Designing a minibinder against a Nonomuraea polyketide cyclase/dehydrase and lipid transport protein

The residue to notice on this target is an aspartate on a strand, an acid with tryptophan, methionine and phenylalanine for neighbours. The target is a polyketide cyclase / dehydrase and lipid transport protein from Nonomuraea, possibly one domain of it.

Target sequence: MYAYEHALDTTAPAAAVWARYAAVNDWTAWDTGLLQVDLEGPFEVGTEGTMTPAGQHTVRFRIVELVTNELFTDETVVAGMTLRFIHRLTETETGTRVVHRVEITGPGAEQIGPAVTSDVPEAMAALVKLAEES

That aspartate is D74, and W27, W30, M51 and F85 are near it. Further along, the site turns greasy (V78, L83, I112, A115), with exposed backbone at H57 and A79.

The binder is an 88-residue helical minibinder.

Starting design: MSVEELIRRLVRAEDEEEEEELVEELLRKYYAKLIRALKKGESVDSVLDEVVANVGEVDVDEEERERLIRRLKEELTELASVIRRRPR

Modelled complex:
């Protein structure tokens, strides 16, 4: 298994950060490597979606955990590996702690993990900047 | 185990579990090159061309060769997209 986690504190309230997660079509505003993201239903457990990284083919994902204003996880399965992208919000005295975690299981997880997670801190910085501007 | 040996074992596999394990091991042989290409902003086509060349060197039925090439290219293409998809 490969696991990676990064945390940031922001002055934005959790609901403002959550609004950025819930606006799935607008993930491209903070994850600028994506050309499009579409969710094929409501932002709920079990809903599937697609996203297209720049210069790459479209990828499918599924929402597997969701607690409004606190947590959501999406999952992709490829080449015998399961990738879970975990997003957790915790209220602080001055705003919110944002934690993004990636867990990869299956053969090859250790080989691909660093490449999958290399830009997580940069994307999180962009996310909190947008949430603070709300 | 070498790519050539993995391909030979794969085309002789008699059950689905063995086939899946061999495909996964074979795919892993290309991961370093795939990641290197993606980090440079290059197309993954050179990695896919290498798959075609390596499978083409093994003496197997043409229909089986085409099926294996298609599967490996599909899996590596999807993996490339997954590596790039992440919320950064």
């Amino acid at each position: 298994m490969y696991a990676y986690e990064h945390a940031l504190d922001t002055t934005a309230p959790a609901a403002a950060v959550w609004a950025r997660y819930a606006a799935v079509n607008d993930w491209t505003a903070w994850d600028t490597g994506l050309l499009q993201v579409d969710l094929e239903g409501p932002f709920e457990v079990g809903t599937e979606g697609t996203m297209t990284p720049a210069g790459q083919h479209t990828v499918r994902f599924r929402i597997v955990e969701l607690v409004t204003n606190e947590l959501f996880t999406d999952e992709t399965v490829v080449a015998g590996m399961t990738l879970r992208f975990i997003h957790r919000l915790t209220e602080t005295e001055t705003g919110t702690r944002v934690v993004h975690r990636v867990e990869i299981t299956g053969p090859g997880a250790e080989q691909i993990g660093p490449a999958v997670t290399s830009d997580v801190p940069e994307a999180m910085a962009a996310l909190v900047k947008l949430a603070e501007e709300s | 185990m070498s790519v050539e040996e993995l391909i030979r074992r794969l085309v002789r596999a008699e059950d689905e579990e063995e086939e899946e394990e061999l495909v996964e091991e074979l795919l892993r042989k290309y991961y370093a090159k795939l990641i290197r290409a993606l980090k440079k902003g290059e197309s993954v086509d050179s990695v896919l061309d290498e798959v075609v060349a390596n499978v083409g060197e093994v003496d197997v039925d043409e229909e089986e060769r085409e099926r294996l090439i298609r599967r490996l290219k599909e899996e590596l293409t999807e993996l490339a997209s997954v590596i790039r998809r992440r919320p950064r």

Its helix 2 puts L27, R28, Y31 and I35 on the target. Helix 4 adds E75 through R85, with R85 salt-bridged to D74, and the R86-P87-R88 tail finishes the contact. Every structure and binding outcome here is computed, not measured, however plausible it looks.

1. The first variant is R36A + E75Q. On the binder, R36 in helix 2 has no steady target contact, while E75 in helix 4 hydrogen-bonds to the backbone of A79. Against the starting design, the R36A + E75Q variant wins on predicted affinity, so it becomes the template. Q75 keeps the A79 hydrogen bond without the negative charge. The pose also shifts, and the binder's R84 trades Q56 for L34 and a salt bridge with D31. The contacts don't say which change matters.

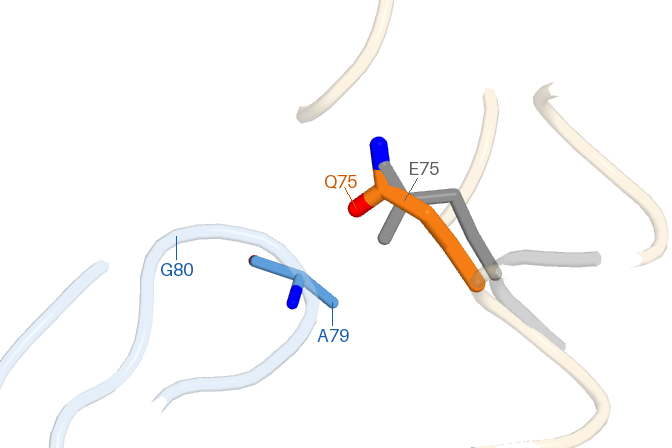
Close-up of E75Q, with the old side chain in gray, the new one in orange and target residues A79 and G80 in blue. The close-ups each come from a single predicted structure, whose polar contacts are dashed; the text follows the consensus of the predictions, so the two can differ.

2. Next is E24Q + E42G + A80F. E24 (helix 2) rests on G80, E42 (loop) touches nothing steadily, and A80 (helix 4) only grazes Q56. It is through these three swaps that the binder is modified, and its predicted affinity for the target falls. The template stays. F80 now sits on Q56, but Q24 has only a faint touch on A79 and G80, and R84 leaves D31 and L34 for Q56. One plausible reading is that a bulky F80 crowds R84.

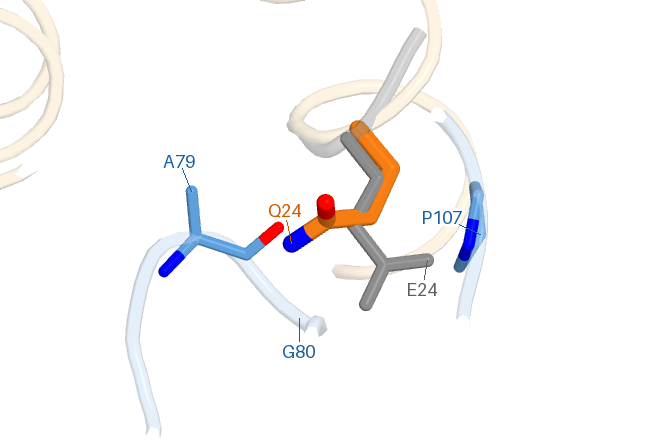
Close-up of E24Q, with target residues A79, G80 and P107.

3. This one pairs a loop swap with a helix 4 swap, E42P + V82A. E42 is still idle, and V82 lies against L83. Note re E42P + V82A: the model leaves affinity for the target about as it is, and the template is kept. A82 contacts V78 instead of L83, while P42 picks up G55 and a backbone hydrogen bond to Q56. Perhaps the new loop contact offsets the smaller side chain at 82.

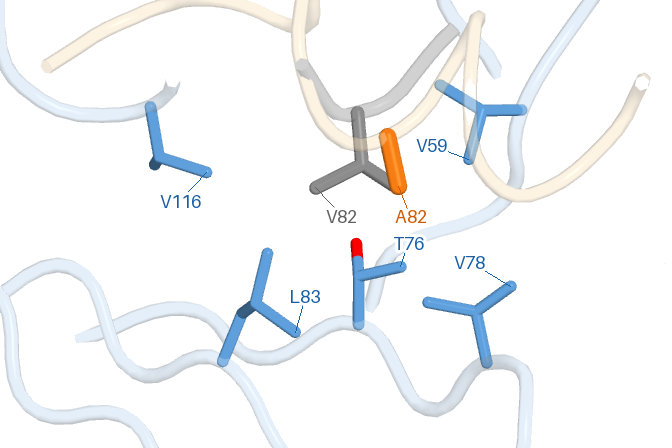
Close-up of V82A, with target residues V59, T76, V78, L83 and V116.

4. Now I35L + Q75Y. I35 (helix 2) nestles against I112 and A115, and Q75 holds the A79 backbone. For I35L + Q75Y, predicted binding to the target is far lower, and the template stands. The model finds no pose it trusts, so there are no new contacts to read. Tyrosine is much bulkier than glutamine, which may be part of it, but the two swaps can't be separated.

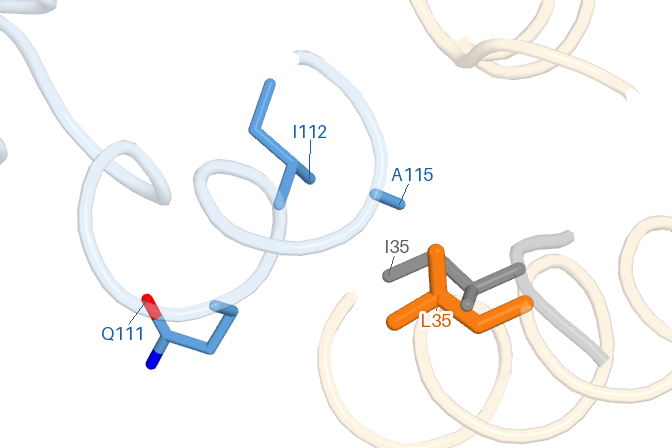
Close-up of I35L, with target residues Q111, I112 and A115.

5. L27N + I35T puts polar side chains at two greasy helix 2 positions: L27, which covers A79, and I35, which covers I112 and A115. Against the template, the L27N + I35T variant loses heavily on predicted affinity, and isn't carried forward. Again there is no reliable pose. Polar groups replacing hydrocarbon is the likely problem, though the share of each swap is unknown.

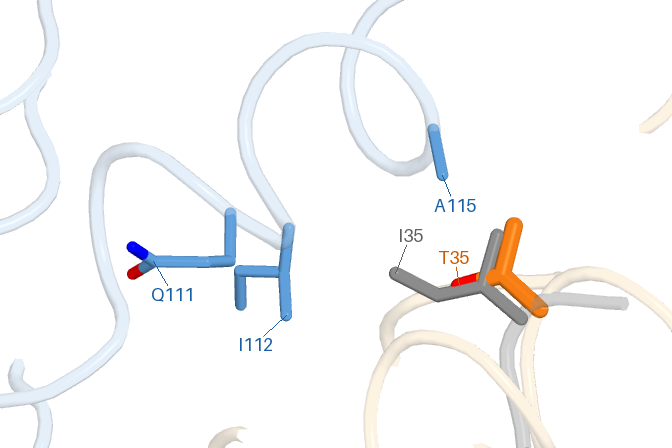
Close-up of I35T, with target residues Q111, I112 and A115.

6. L27K + R84L goes back to L27 on A79 and adds R84 in helix 4, which salt-bridges D31 and lies along L34 and P53. It is through L27K + R84L that the binder is modified, and its predicted affinity for the target drops sharply. The template holds. The complex isn't modelled with confidence, so contacts can't help. One swap puts a charge where a greasy side chain was and the other removes a charge facing D31; either could hurt.

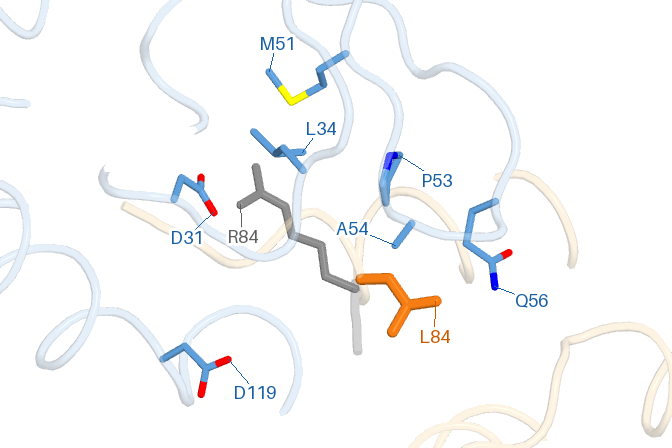
Close-up of R84L, with target residues D31, L34, M51, P53, A54, Q56 and D119.

7. S81T + P87Y touches helix 4 and the tail. S81 sits on P53 and V59 and hydrogen-bonds to the backbone of H57; P87 has no steady contact. Note re S81T + P87Y: it weakens predicted affinity for the target, so the template remains. T81 keeps P53 and V59 but loses the H57 hydrogen bond, a reasonable suspect. Y87 merely brushes A115, and R85 takes over the D31 salt bridge from R84.

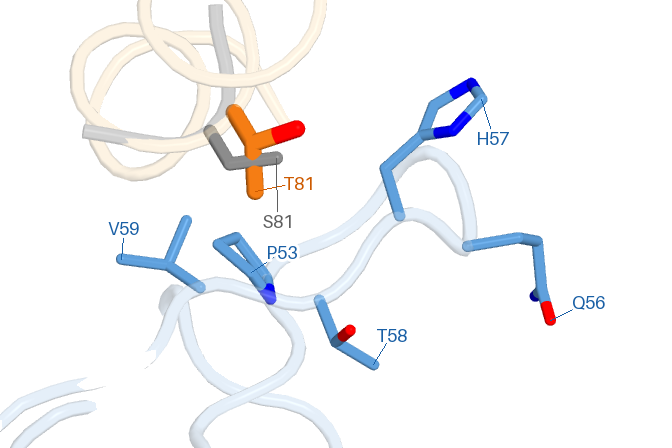
Close-up of S81T, with target residues P53, Q56, H57, T58 and V59.

8. Q75V + A80Q works on helix 4, where Q75 holds the A79 backbone and A80 grazes Q56. For Q75V + A80Q, predicted binding to the target is much lower, and the template is unchanged. Q80 gains a hydrogen bond to Q56. V75 still lies on A79, but its hydrocarbon side chain can't hydrogen-bond, which may be the cost. The pose moves too, and I83 comes off A115.

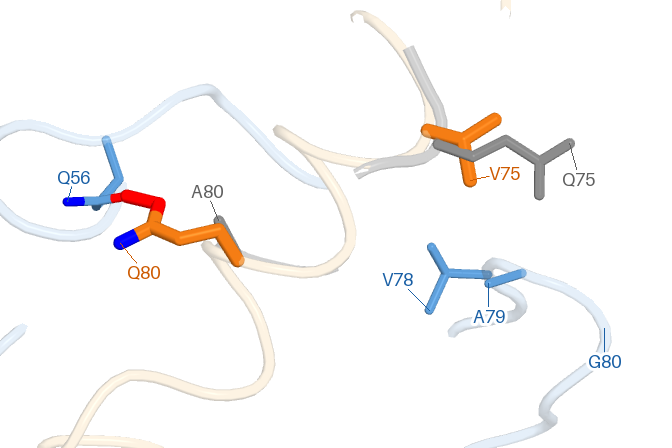
Close-up of Q75V and A80Q, with target residues Q56, V78, A79 and G80.

9. E24V + L79R + P87I changes E24 on G80, L79 on V78 (helix 4), and the idle P87. Against the template, the E24V + L79R + P87I variant loses badly on predicted affinity, and the template stays put. V24 reaches P107, I87 reaches F85, and R79 hydrogen-bonds to the backbone of A79 and P107. Even so, Y31 loses M81 and S81 loses P53. My guess is that a charged side chain suits the greasy ground by V78 poorly.

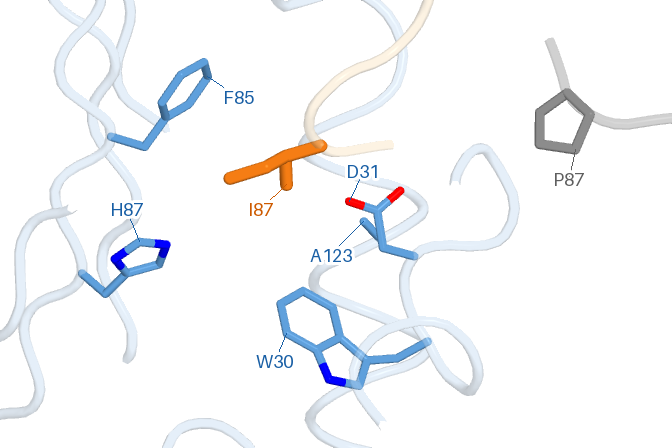
Close-up of P87I, the old binder laid onto the new pose, with target residues W30, D31, F85, H87 and A123.

10. A32L + E42D is quieter on paper. A32 (helix 2) just grazes Q111, and E42 has no steady contact. It is through A32L + E42D that the binder is modified, and its predicted affinity for the target falls. The template carries on. L32 loses even the graze, D42 stays idle, and R84 swaps L34 for D119 and a backbone-to-backbone hydrogen bond with A115. These contacts don't explain the result.

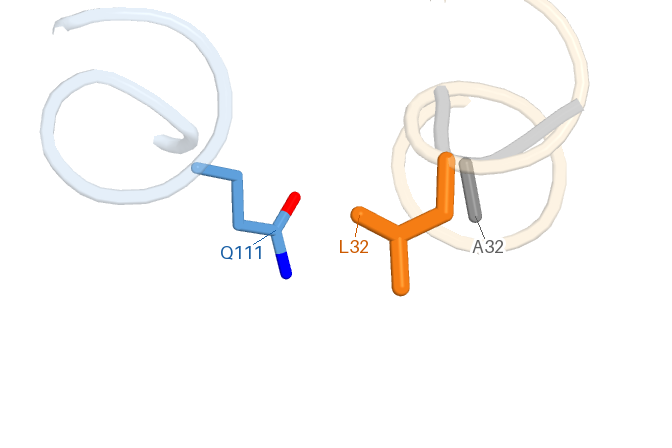
Close-up of A32L, with target residue Q111.

11. E24Q + Y31Q takes E24 off G80 again and replaces Y31, the helix 2 tyrosine that covers M81, G108, Q111 and I112. Note re E24Q + Y31Q: it weakens predicted affinity for the target severely, and the template is retained. Q24 has no steady contact, and Q31 only skims A79, M81, P107 and G108. Losing the broad aromatic ring is the likely main cost, though E24Q comes along with it.

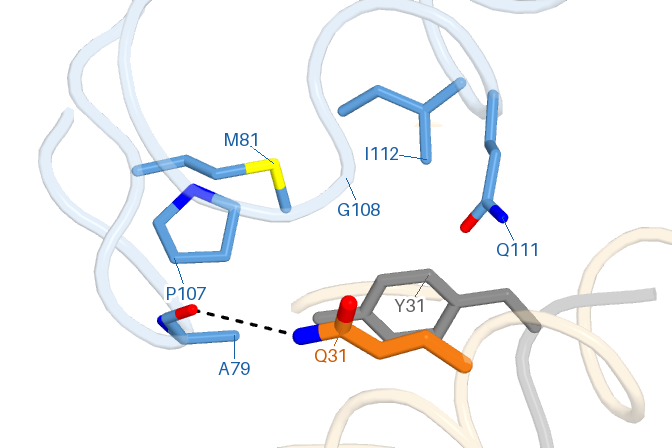
Close-up of Y31Q, with target residues A79, M81, P107, G108, Q111 and I112.

12. T77A + L79Y + I83V hits three helix 4 positions: T77 on H57, L79 on V78, and I83 on I112 and A115. For T77A + L79Y + I83V, predicted binding to the target is far lower, so the template survives. There is no dependable pose. Two side chains shrink and one grows, so the fit along the helix may suffer, but nothing isolates a culprit.

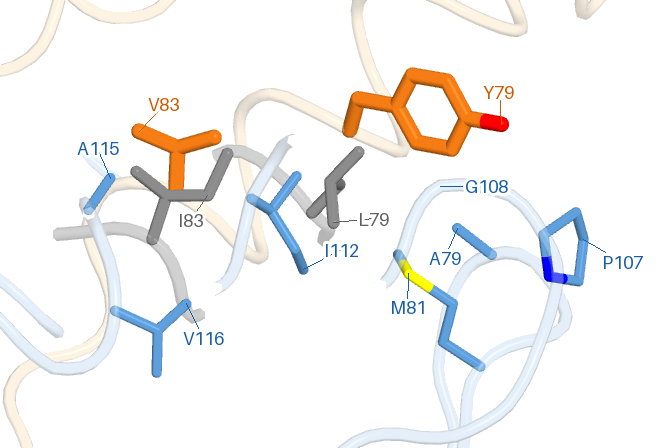
Close-up of L79Y and I83V, with target residues A79, M81, P107, G108, I112, A115 and V116.

13. E24R + A80V reverses the charge at E24, which sits on G80, and enlarges A80, which grazes Q56. Against the template, the E24R + A80V variant loses by a wide margin on predicted affinity, and the template stays. R24 still lies on G80 and V80 still grazes Q56, while Y31 gains a hydrogen bond to the backbone of A79. S81 loses P53 and R84 loses D31, but the contacts don't account for so large a drop.

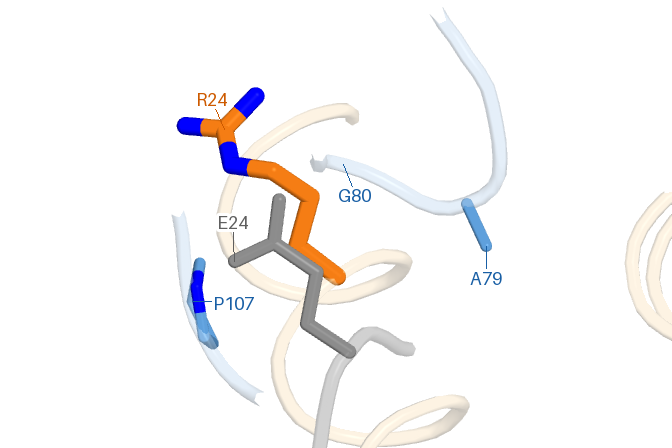
Close-up of E24R, with target residues A79, G80 and P107.

14. R86G + P87G strips the tail. R86 hardly meets S118, and P87 has no steady contact. It is through R86G + P87G that the binder is modified, and its predicted affinity for the target rises. This is the new template. G87 forms backbone hydrogen bonds with V116 and D119, and G86 grazes F85, V116 and D119. Without side chains in the way, the tail can probably lie closer. I83 adds V116, and R84 gives up D31 and L34 for Q56.

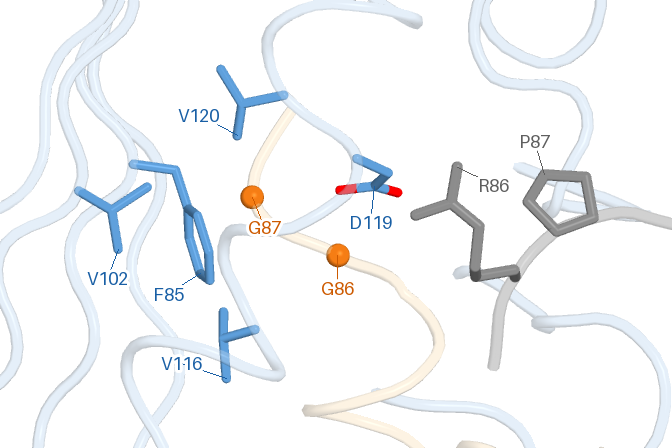
Close-up of P87G and R86G, the old binder laid onto the new pose, with target residues F85, V102, V116, D119 and V120.

15. I83A + R84V trims two neighbours in helix 4: I83, on I112, A115 and V116, and R84, on P53 and Q56. Note re I83A + R84V: it weakens predicted affinity for the target by a lot, and the template from the glycine tail stays. No pose is trustworthy. Both new side chains are smaller, so lost coverage is a fair guess, shared between them in unknown parts.

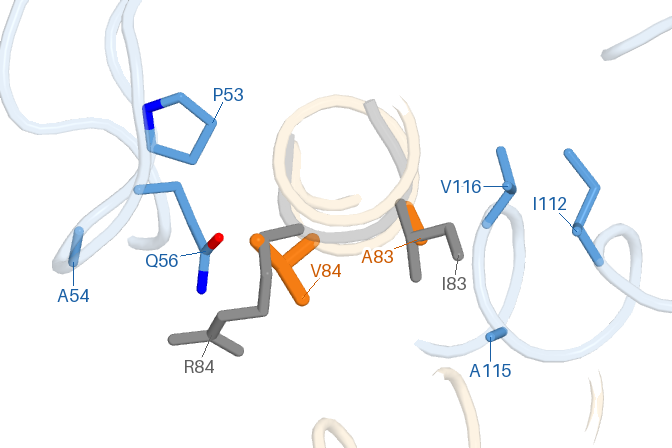
Close-up of R84V and I83A, with target residues P53, A54, Q56, I112, A115 and V116.

16. E24N + R85G + R88H reaches the acid from the opening. E24 grazes A79, G80 and P107; R85 salt-bridges D74 and lies on M51 and F85; R88 salt-bridges D31 and D119 and rests on W30. For E24N + R85G + R88H, predicted binding to the target is higher, and this variant becomes the template. N24 settles on P107. G85 barely makes contact, while H88 hydrogen-bonds to D74 and sits among W27, W30, M51 and F85. Histidine is both aromatic and polar, which probably suits that mix, but the three swaps arrive together.

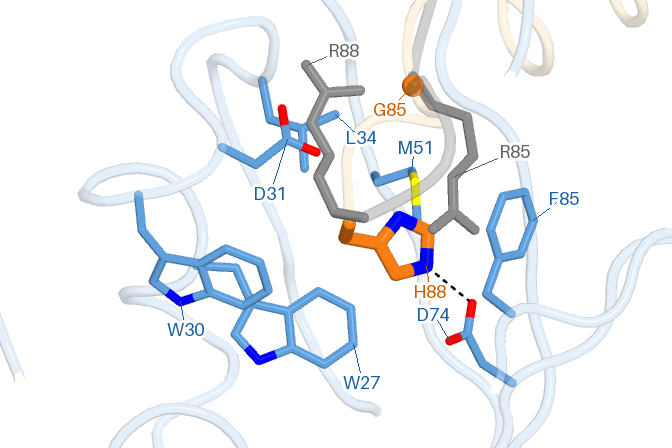
Close-up of R88H and R85G, with target residues W27, W30, D31, L34, M51, D74 and F85.

That last variant is the overall best, predicted to bind far better than the starting design.

Final design: MSVEELIRRLVRAEDEEEEEELVNELLRKYYAKLIAALKKGESVDSVLDEVVANVGEVDVDEEERERLIRRLKEQLTELASVIRGGGH

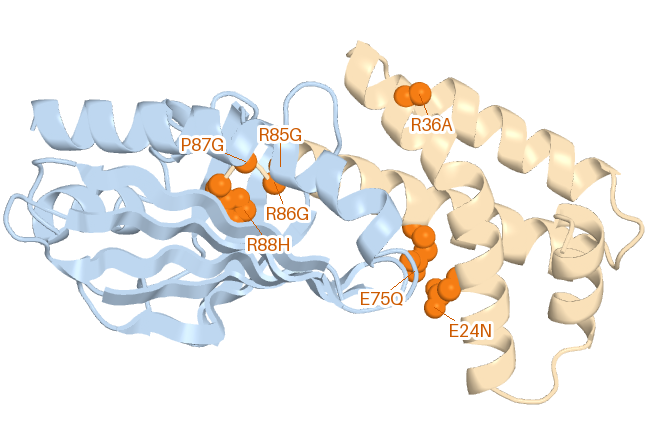
The whole final complex, target in pale blue and binder in pale orange, with the side chains that differ from the start as orange spheres.

So what does this target want? The predictions favor a greasy, well-filled core: L27 on A79, I35 and I83 on I112 and A115, L79 on V78. Every replacement tried at these four comes out far worse, always alongside other swaps, so treat each as probable. Keep an aromatic at 31, where glutamine does badly. At 75, favor a side chain that hydrogen-bonds to the A79 backbone: Q and E both do, while V and Y sit in losing variants. S81 looks worth keeping for its H57 hydrogen bond, and R84 for its reach over P53 and Q56, though its D31 salt bridge seems dispensable. V82 looks more forgiving.

At the tail, the predictions favor glycines at 85 to 87 and a histidine at 88, polar enough for D74 and aromatic enough for the tryptophans. Position 24 is less clear: N appears in a winning variant, Q, V and R only in losing ones. Avoid charge on the V78 patch, and be wary of enlarging A80, since F, Q and V all appear in variants that lose.